User: The site on this RES domain-containing protein from Mycobacteriales mixes exposed hydrophobic side chains with charged ones. How can a nanobody cover the greasy parts while accommodating the charges?

Target: MPLPAGTELWRIHHEIYAANAMNPTPRPTIPGGARFDSLTGDYAYIYLGDSPEAAVAETLCRDLAVTARPRLVPRARISGRVLSRLTVITEMTMIALHGPHLSAVGQDTWLTKSDPSDYVHTRTWAHALFAAAPSADGLVYRCRHNEDRFAWMLATNPTLTIHPALNVDSDDSVPLQSTIGLVLVERMLAHYNATLASTV

Starting nanobody: QVQLVESGGGMVQPGGSLRLSCAASGFPFSRNSMSWVRRAPGKGPEWVSDIIWYGDLTWYADSVKGRFTISRDNAKNTLYLQMNSLKPEDTALYYCARRIFAVEYGFKHWGQGTQVTVSS

A model of the two together, with the target as the first chain:
């Protein structure tokens, strides 16, 4: 499945890293890390959403319990964090993990919607999928808490510190602890029946 | 090249109304936040209002809340400021600018400004 040049993608990341900085950290265990992190460090990885709402879903909400009650997001999750817009400058090829494509690879929604306790297993699947499709540049899947939105995991050679196909203008970034950042976060969290925890 | 051109200024009596326009070109207008900033005689720049790229959310300085309305037409690449109940204190040169949030009160790509004069 193509990811075309000109596509806008969104990411929440720590302010000390560039928005297009790749994560080379091996993640062989839980807790910590995300669904498709490299177990071994054989690839560096970056996660992106198709919208600000997708970035919020995948960064601030992903690990929240599935419950009908309102949920609290710890303020530590936004500390030093920035919402950035990125632009794809080179077309990439994705392994699709949504709709009929998920069934075609021999999986169901467990692969993309299971909670963090399963991440060693979902990471094992990511390695197997890249081994079966070595020309693929990443994965595309629906957000765990937002079926209307897509998330992207892009993988590169682990020696690359910056993704060469992602352009960033730092003027497009919004610090989440700024006045406007807090308003945006609360507005987007409300879609998920969530809010930031009290400061005290 | 980025270009912002303000218009719609003029003289009006206190209590009157004006609508300012800002024609934008040379950047993706709808994907950016925009601001009105004003400069009164003998004073530094004063932020007036923002309209942001996400959901067209709007913000106003306390001195203009309830009297001024920022809006835009993305099909025409045009930013607007509807100014009602004008006061002599609103007399200023009004600029539009691209708003950036990477720094507090960050502005880029200033226009030339349009003069608003409110006097009896």
């Amino acid at each position: 499945m193509p990811l075309p040049a000109g596509t806008e993608l969104w990411r929440i990341h720590h302010e000390i890293y560039a928005a297009n900085a790749m994560n080379p950290t091996p993640r062989p265990t839980i807790p910590g890390g995300a669904r498709f992190d490299s177990l071994t460090g054989d690839y560096a990885y970056i996660y992106l959403g198709d919208s600000p709402e997708a970035a919020v879903a995948e960064t601030l909400c992903r690990d929240l319990a599935v419950t009908a009650r309102p949920r609290l997001v710890p303020r530590a999750r936004i500390s030093g964090r920035v919402l950035s817009r990125l632009t794809v400058i080179t077309e990439m090829t994705m392994i699709a993990l949504h709709g009929p494509h998920l069934s075609a690879v021999g999986q169901d929604t467990w692969l993309t919607k299971s909670d963090p306790s399963d991440y060693v297993h979902t990471r094992t699947w990511a390695h197997a999928l890249f081994a079966a499709a070595p020309s693929a540049d990443g994965l595309v899947y629906r957000c765990r808490h937002n079926e209307d939105r897509f998330a992207w995991m892009l993988a590169t050679n682990p020696t690359l510190t910056i993704h060469p196909a992602l352009n960033v203008d730092s003027d497009d970034s919004v610090p989440l602890q700024s006045t406007i950042g807090l308003v945006l976060v609360e507005r987007m969290l409300a879609h998920y029946n969530a809010t930031l925890a009290s400061t005290v | 090249q980025v270009q912002l051109v303000e218009s719609g200024g003029g003289m009006v009596q206190p209590g009157g109304s004006l609508r300012l326009s800002c024609a934008a070109s040379g950047f993706p207008f709808s994907r950016n936040s925009m601001s009105w900033v004003r400069r009164a005689p003998g004073k530094g720049p004063e932020w007036v209002s923002d309209i942001i790229w996400y959901g067209d959310l709007t913000w106003y300085a306390d001195s203009v809340k309830g009297r001024f309305t920022i809006s835009r037409d993305n099909a025409k690449n045009t930013l607007y400021l509807q100014m009602n109940s004008l006061k002599p204190e609103d007399t200023a040169l009004y600029y539009c600018a691209r708003r950036i949030f990477a720094v507090e009160y960050g502005f880029k790509h200033w226009g030339q400004g349009t003069q608003v004069t409110v006097s009896s």

Advisor: Comparing each mutant with the working design, the best so far, shows which side chains suit the site. All structures and binding effects here are computed, and none is measured. Numbering runs sequentially along each chain, without an antibody scheme.

User: What does W59F do in the binder's CDR2?

Advisor: It ranks higher and becomes the working design. Trp59 lies against the target's helical residues Thr179, Ile180 and Val183. Phenylalanine keeps the contacts with Ile180 and Val183, so the smaller ring may fit this hydrophobic patch more comfortably.

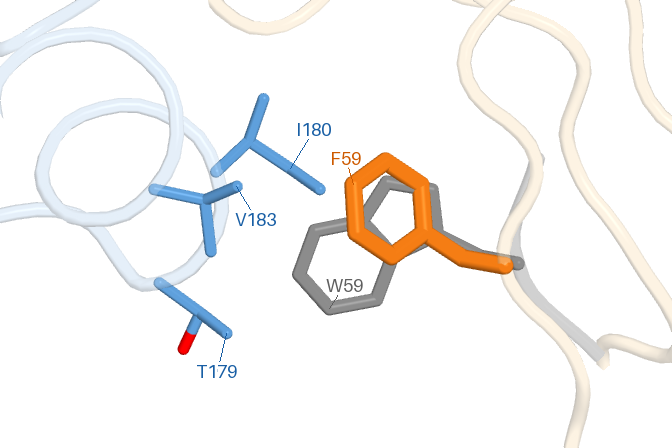
W59F beside target Thr179, Ile180 and Val183, with the old side chain gray, the new one orange and target residues blue. Throughout, dashed lines are the polar contacts of just the one model drawn; the description keeps to bonds found in a majority of the models.

User: And F59G at the same position?

Advisor: That is a predicted loss, so Phe59 stays. Glycine gives up target Ile180 and Val183. Binder Ile52 now touches Ile180, but apparently cannot make up for the missing side chain.

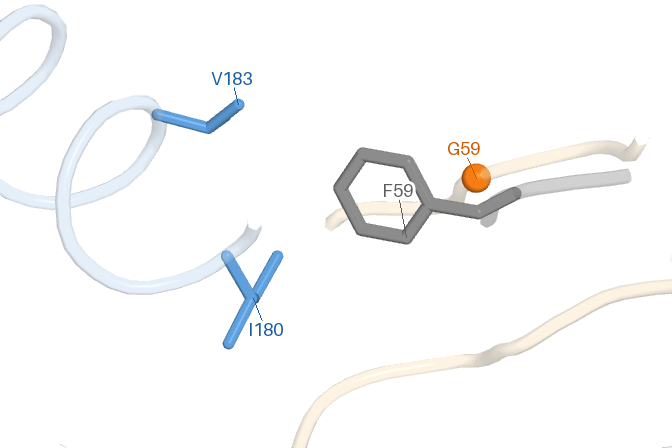
F59G with target Ile180 and Val183.

User: How does N32Y fare in CDR1?

Advisor: The ranking hardly moves, and Asn32 is kept. Both asparagine and tyrosine only graze target Asp172, and an added contact between binder Ile52 and target Ile180 brings no evident benefit.

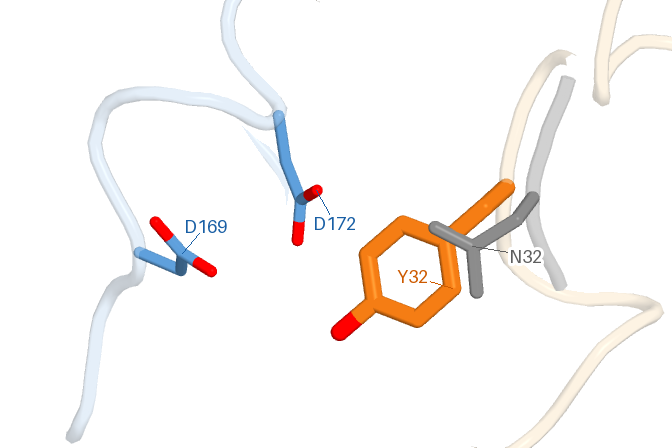
N32Y near target Asp169 and Asp172.

User: What about W53Q in CDR2?

Advisor: The calculation strongly disfavors it. Trp53 rests against target Trp10, Pro52 and Leu83, while the glutamine mutant cannot be placed reliably. A flexible polar amide is probably a poor substitute for a broad ring on this nonpolar surface.

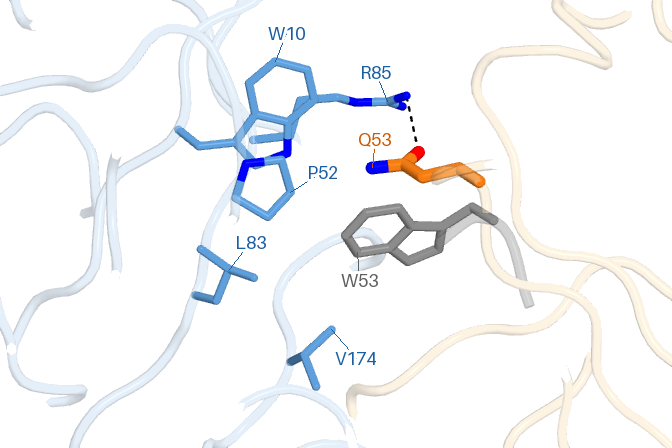
W53Q with target Trp10, Pro52 and Leu83.

User: What happens with W53L?

Advisor: It ranks far lower, so Trp53 remains. Leucine still reaches target Trp10 but loses Pro52 and Leu83, and a new contact from binder Leu57 to target Leu184 does not compensate. The position seems to need tryptophan's breadth as well as its hydrophobicity.

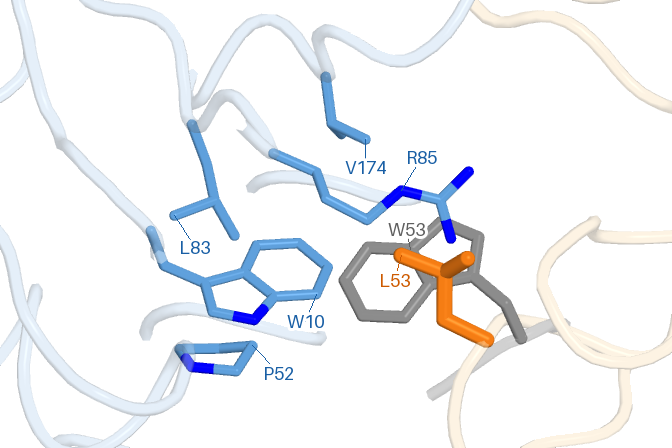
W53L with target Trp10, Pro52 and Leu83.

User: Next door, what does Y54L do?

Advisor: It brings a large predicted loss. Tyr54 nestles among target Pro52, Glu53, Leu184 and Met188, and hydrogen-bonds to Glu53. The mutant has no trustworthy modelled arrangement, but losing both ring and hydroxyl is a plausible cause.

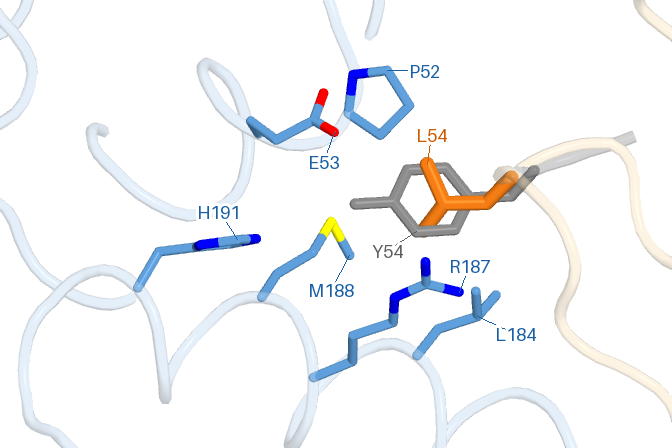
Y54L among target Pro52, Glu53, Leu184 and Met188.

User: And Y54F?

Advisor: This mutant also ranks far lower. Phenylalanine lacks only the hydroxyl, which suggests that Tyr54's hydrogen bond to target Glu53 matters greatly. The mutant's geometry is too uncertain to confirm that.

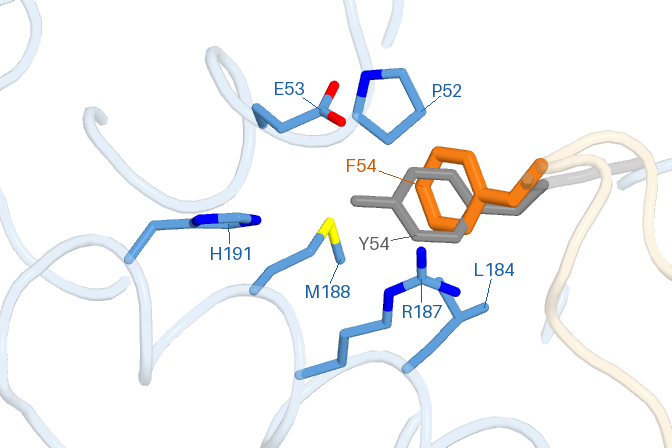
Y54F among target Pro52, Glu53, Leu184 and Met188.

User: In CDR3, how does I100N compare?

Advisor: It is heavily disfavored, and Ile100 stays. Isoleucine leans on target Asp171, whereas the asparagine mutant yields no dependable placement. That contact alone hardly explains so large an effect; isoleucine may also help shape the loop.

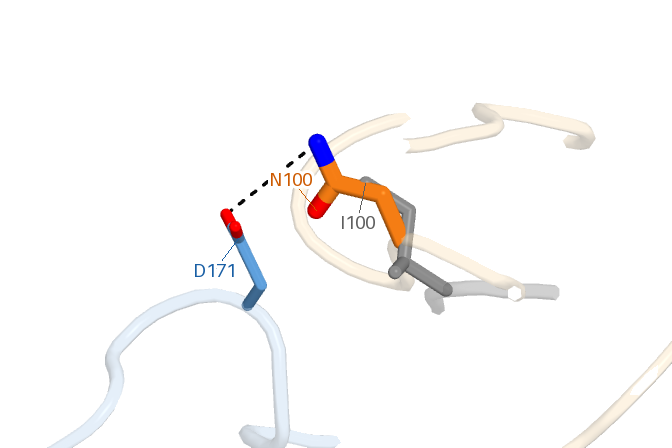
I100N beside target Asp171.

User: What does G55E do in CDR2?

Advisor: It gives a predicted gain and joins W59F in the working design. Gly55 has no consistent target contact, while glutamate forms a salt bridge with target Arg187. That attraction appears to outweigh any repulsion from the target's nearby Glu53.

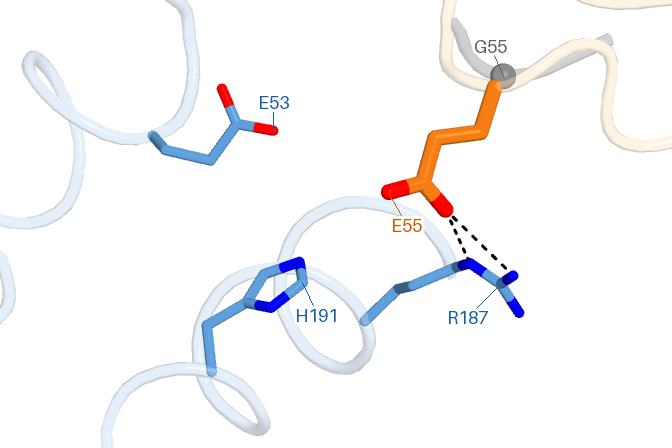
G55E with target Glu53, Arg187 and His191.

User: On that background, what about Y54V?

Advisor: It ranks far lower, so Tyr54 is retained. Here tyrosine also touches target Arg187 and hydrogen-bonds to both Glu53 and His191. The valine mutant's placement is unresolved, but a short nonpolar side chain cannot supply those bonds, which fits the other losses at this position.

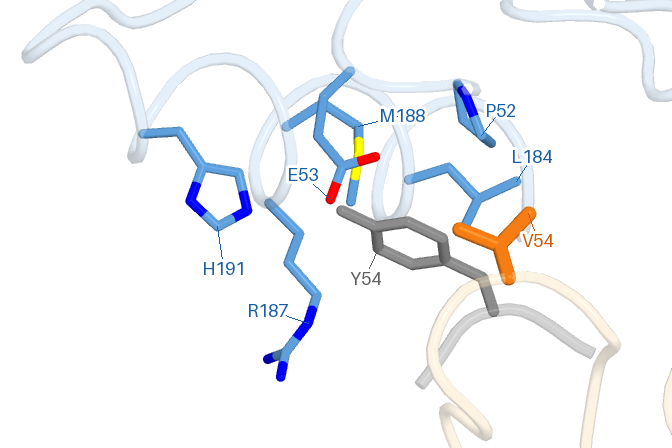
Y54V with target Glu53, Arg187 and His191.

User: How does F101L fare in CDR3?

Advisor: The calculation favors it, and it is carried forward. Leucine covers target Val174 and Ile180 just as phenylalanine does, while binder Glu104 gains a hydrogen bond to the backbone of target Thr179. The smaller side chain may let the loop settle more snugly.

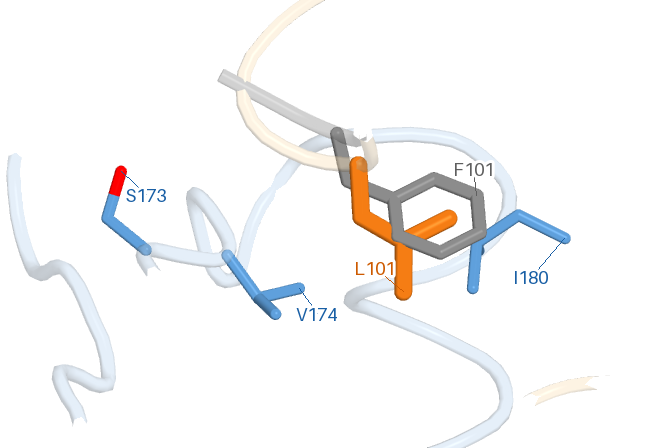
F101L with target Ser173, Val174 and Ile180.

User: What about K108Y, further along CDR3?

Advisor: This replacement ranks lower and is dropped. Lys108 forms a salt bridge with target Asp171, while tyrosine finds no lasting partner. Binder Arg98 also loses its bridge to target Asp172, and binder Phe59 its contact with Ile180. Positive charge seems useful beside these aspartates.

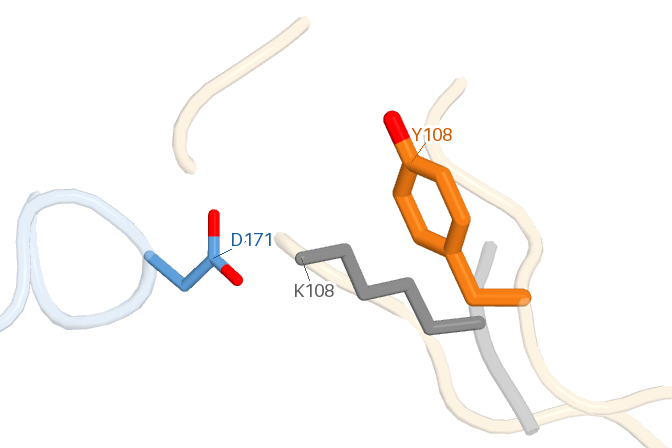
K108Y beside target Asp171.

User: And K108R?

Advisor: It ranks about level, so Lys108 stays. Arginine preserves the salt bridge to target Asp171, although binder Phe59 slips off target Ile180. Either positive side chain appears to serve.

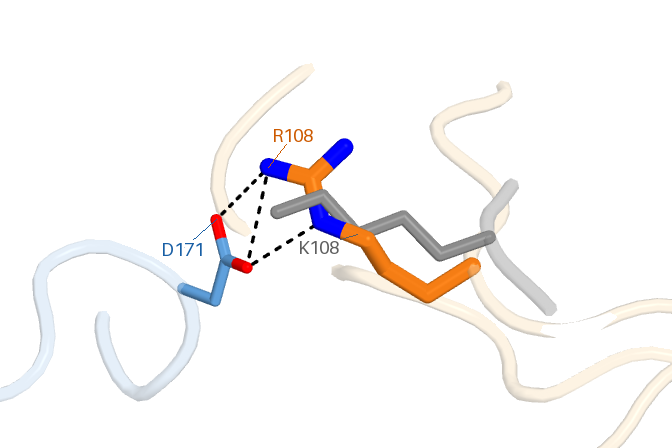
K108R beside target Asp171.

User: What does A102R do in the same loop?

Advisor: There is no clear predicted change, and Ala102 is kept. Both residues make a backbone-to-backbone hydrogen bond with target Ser173. Arginine adds contact with target Ser170 and a salt bridge to Asp171, but the cost of desolvating and ordering it may cancel their benefit.

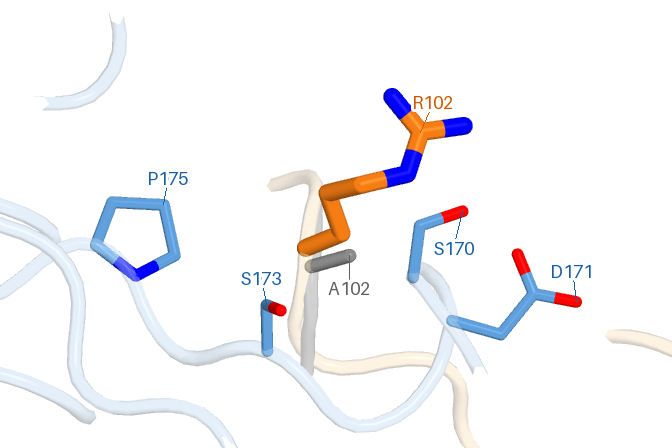
A102R with target Ser170, Asp171 and Ser173.

User: Back in CDR2, how does L57T compare?

Advisor: It comes out about even, leaving Leu57 in place. Leucine lies against target Arg187; threonine keeps that contact and adds a hydrogen bond, while binder Ile52 picks up target Ile180 and Leu184. The contacts do not explain the absence of a gain.

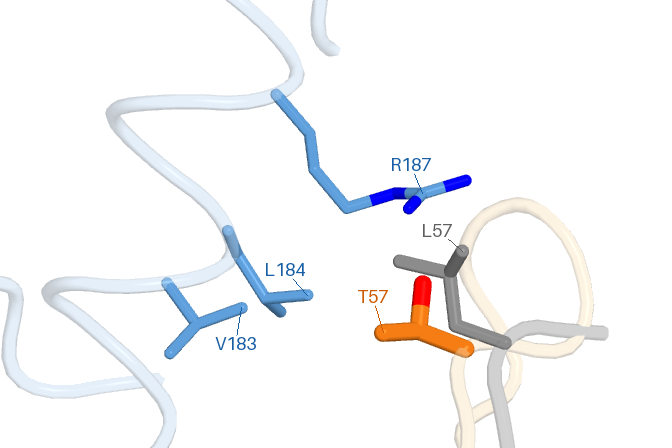
L57T with target Val183, Leu184 and Arg187.

User: What happens with L101N in CDR3?

Advisor: The predicted loss is large, so Leu101 remains. Asparagine leaves target Val174 and Ile180 for Asp171. Binder Val103 moves onto Val174, but the binder loses Ala102's backbone bond to Ser173, Arg98's bridge to Asp172 and Phe59's contact with Val183. A hydrophobic residue here probably anchors the loop.

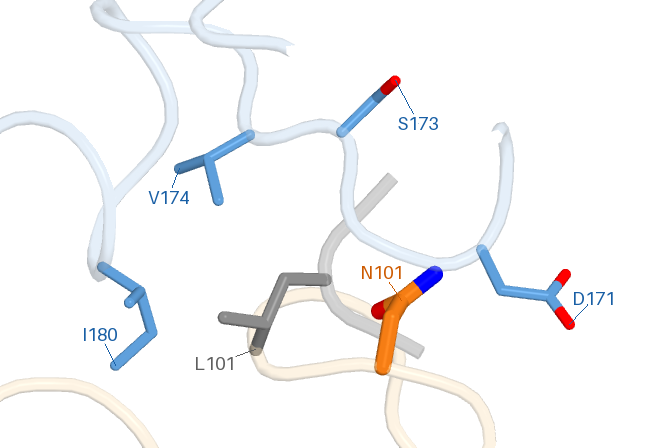
L101N with target Asp171, Ser173, Val174 and Ile180.

User: And F59I in CDR2?

Advisor: The ranking is essentially unchanged, and Phe59 is kept. Isoleucine holds target Val183 but not Ile180, and binder Arg98 loses its bridge to target Asp172. Taken with tryptophan and glycine, this suggests that a medium-sized hydrophobe suits the position, aromatic or not.

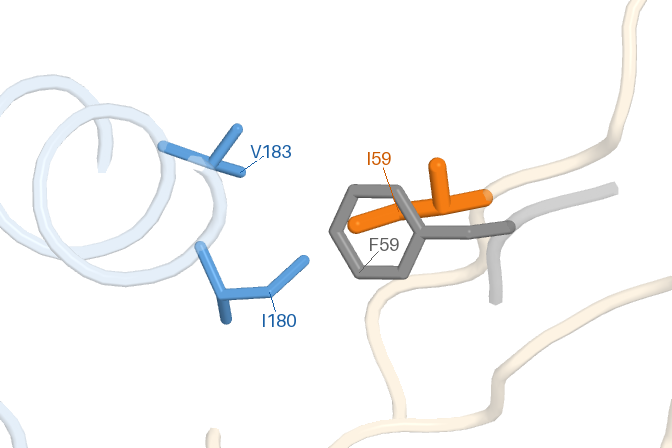
F59I with target Ile180 and Val183.

User: Which design ranks highest overall?

Advisor: G55E/W59F/F101L, which ranks far higher than the start. Its interface is predicted with moderate confidence.

Its sequence: QVQLVESGGGMVQPGGSLRLSCAASGFPFSRNSMSWVRRAPGKGPEWVSDIIWYEDLTFYADSVKGRFTISRDNAKNTLYLQMNSLKPEDTALYYCARRILAVEYGFKHWGQGTQVTVSS

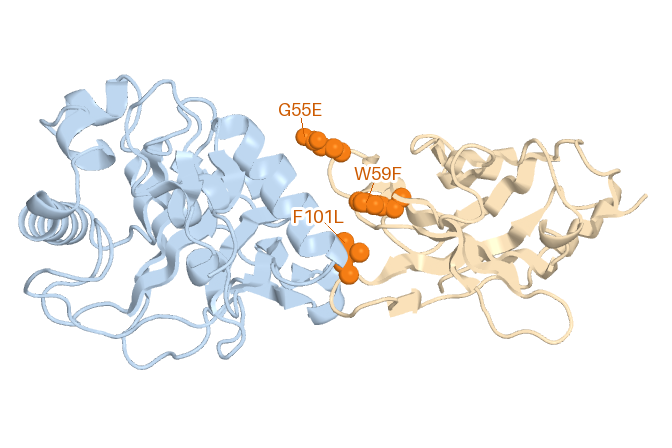
The whole final complex, with the target pale blue, the binder pale orange and side chains that differ from the start as orange spheres.

User: What does this target want from a binder?

Advisor: In CDR2, the predictions favor the broad ring of Trp53 against target Trp10 and Pro52, and Tyr54 with its hydroxyl bonded to target Glu53. In CDR3, they favor Ile100 and a hydrophobe at 101 over target Val174 and Ile180, with leucine preferred to phenylalanine.

Around that core, they favor a medium-sized hydrophobe at binder position 59 and complementary charges: Glu55 facing target Arg187, and lysine or arginine at 108 facing target Asp171. The replacements tried at 32, 57 and 102 make little predicted difference, even where they add contacts.

The calculation argues against shrinking Trp53, removing Tyr54's hydroxyl, placing a polar residue such as asparagine at 100 or 101, stripping the side chain from 59, or giving up the positive charge at 108.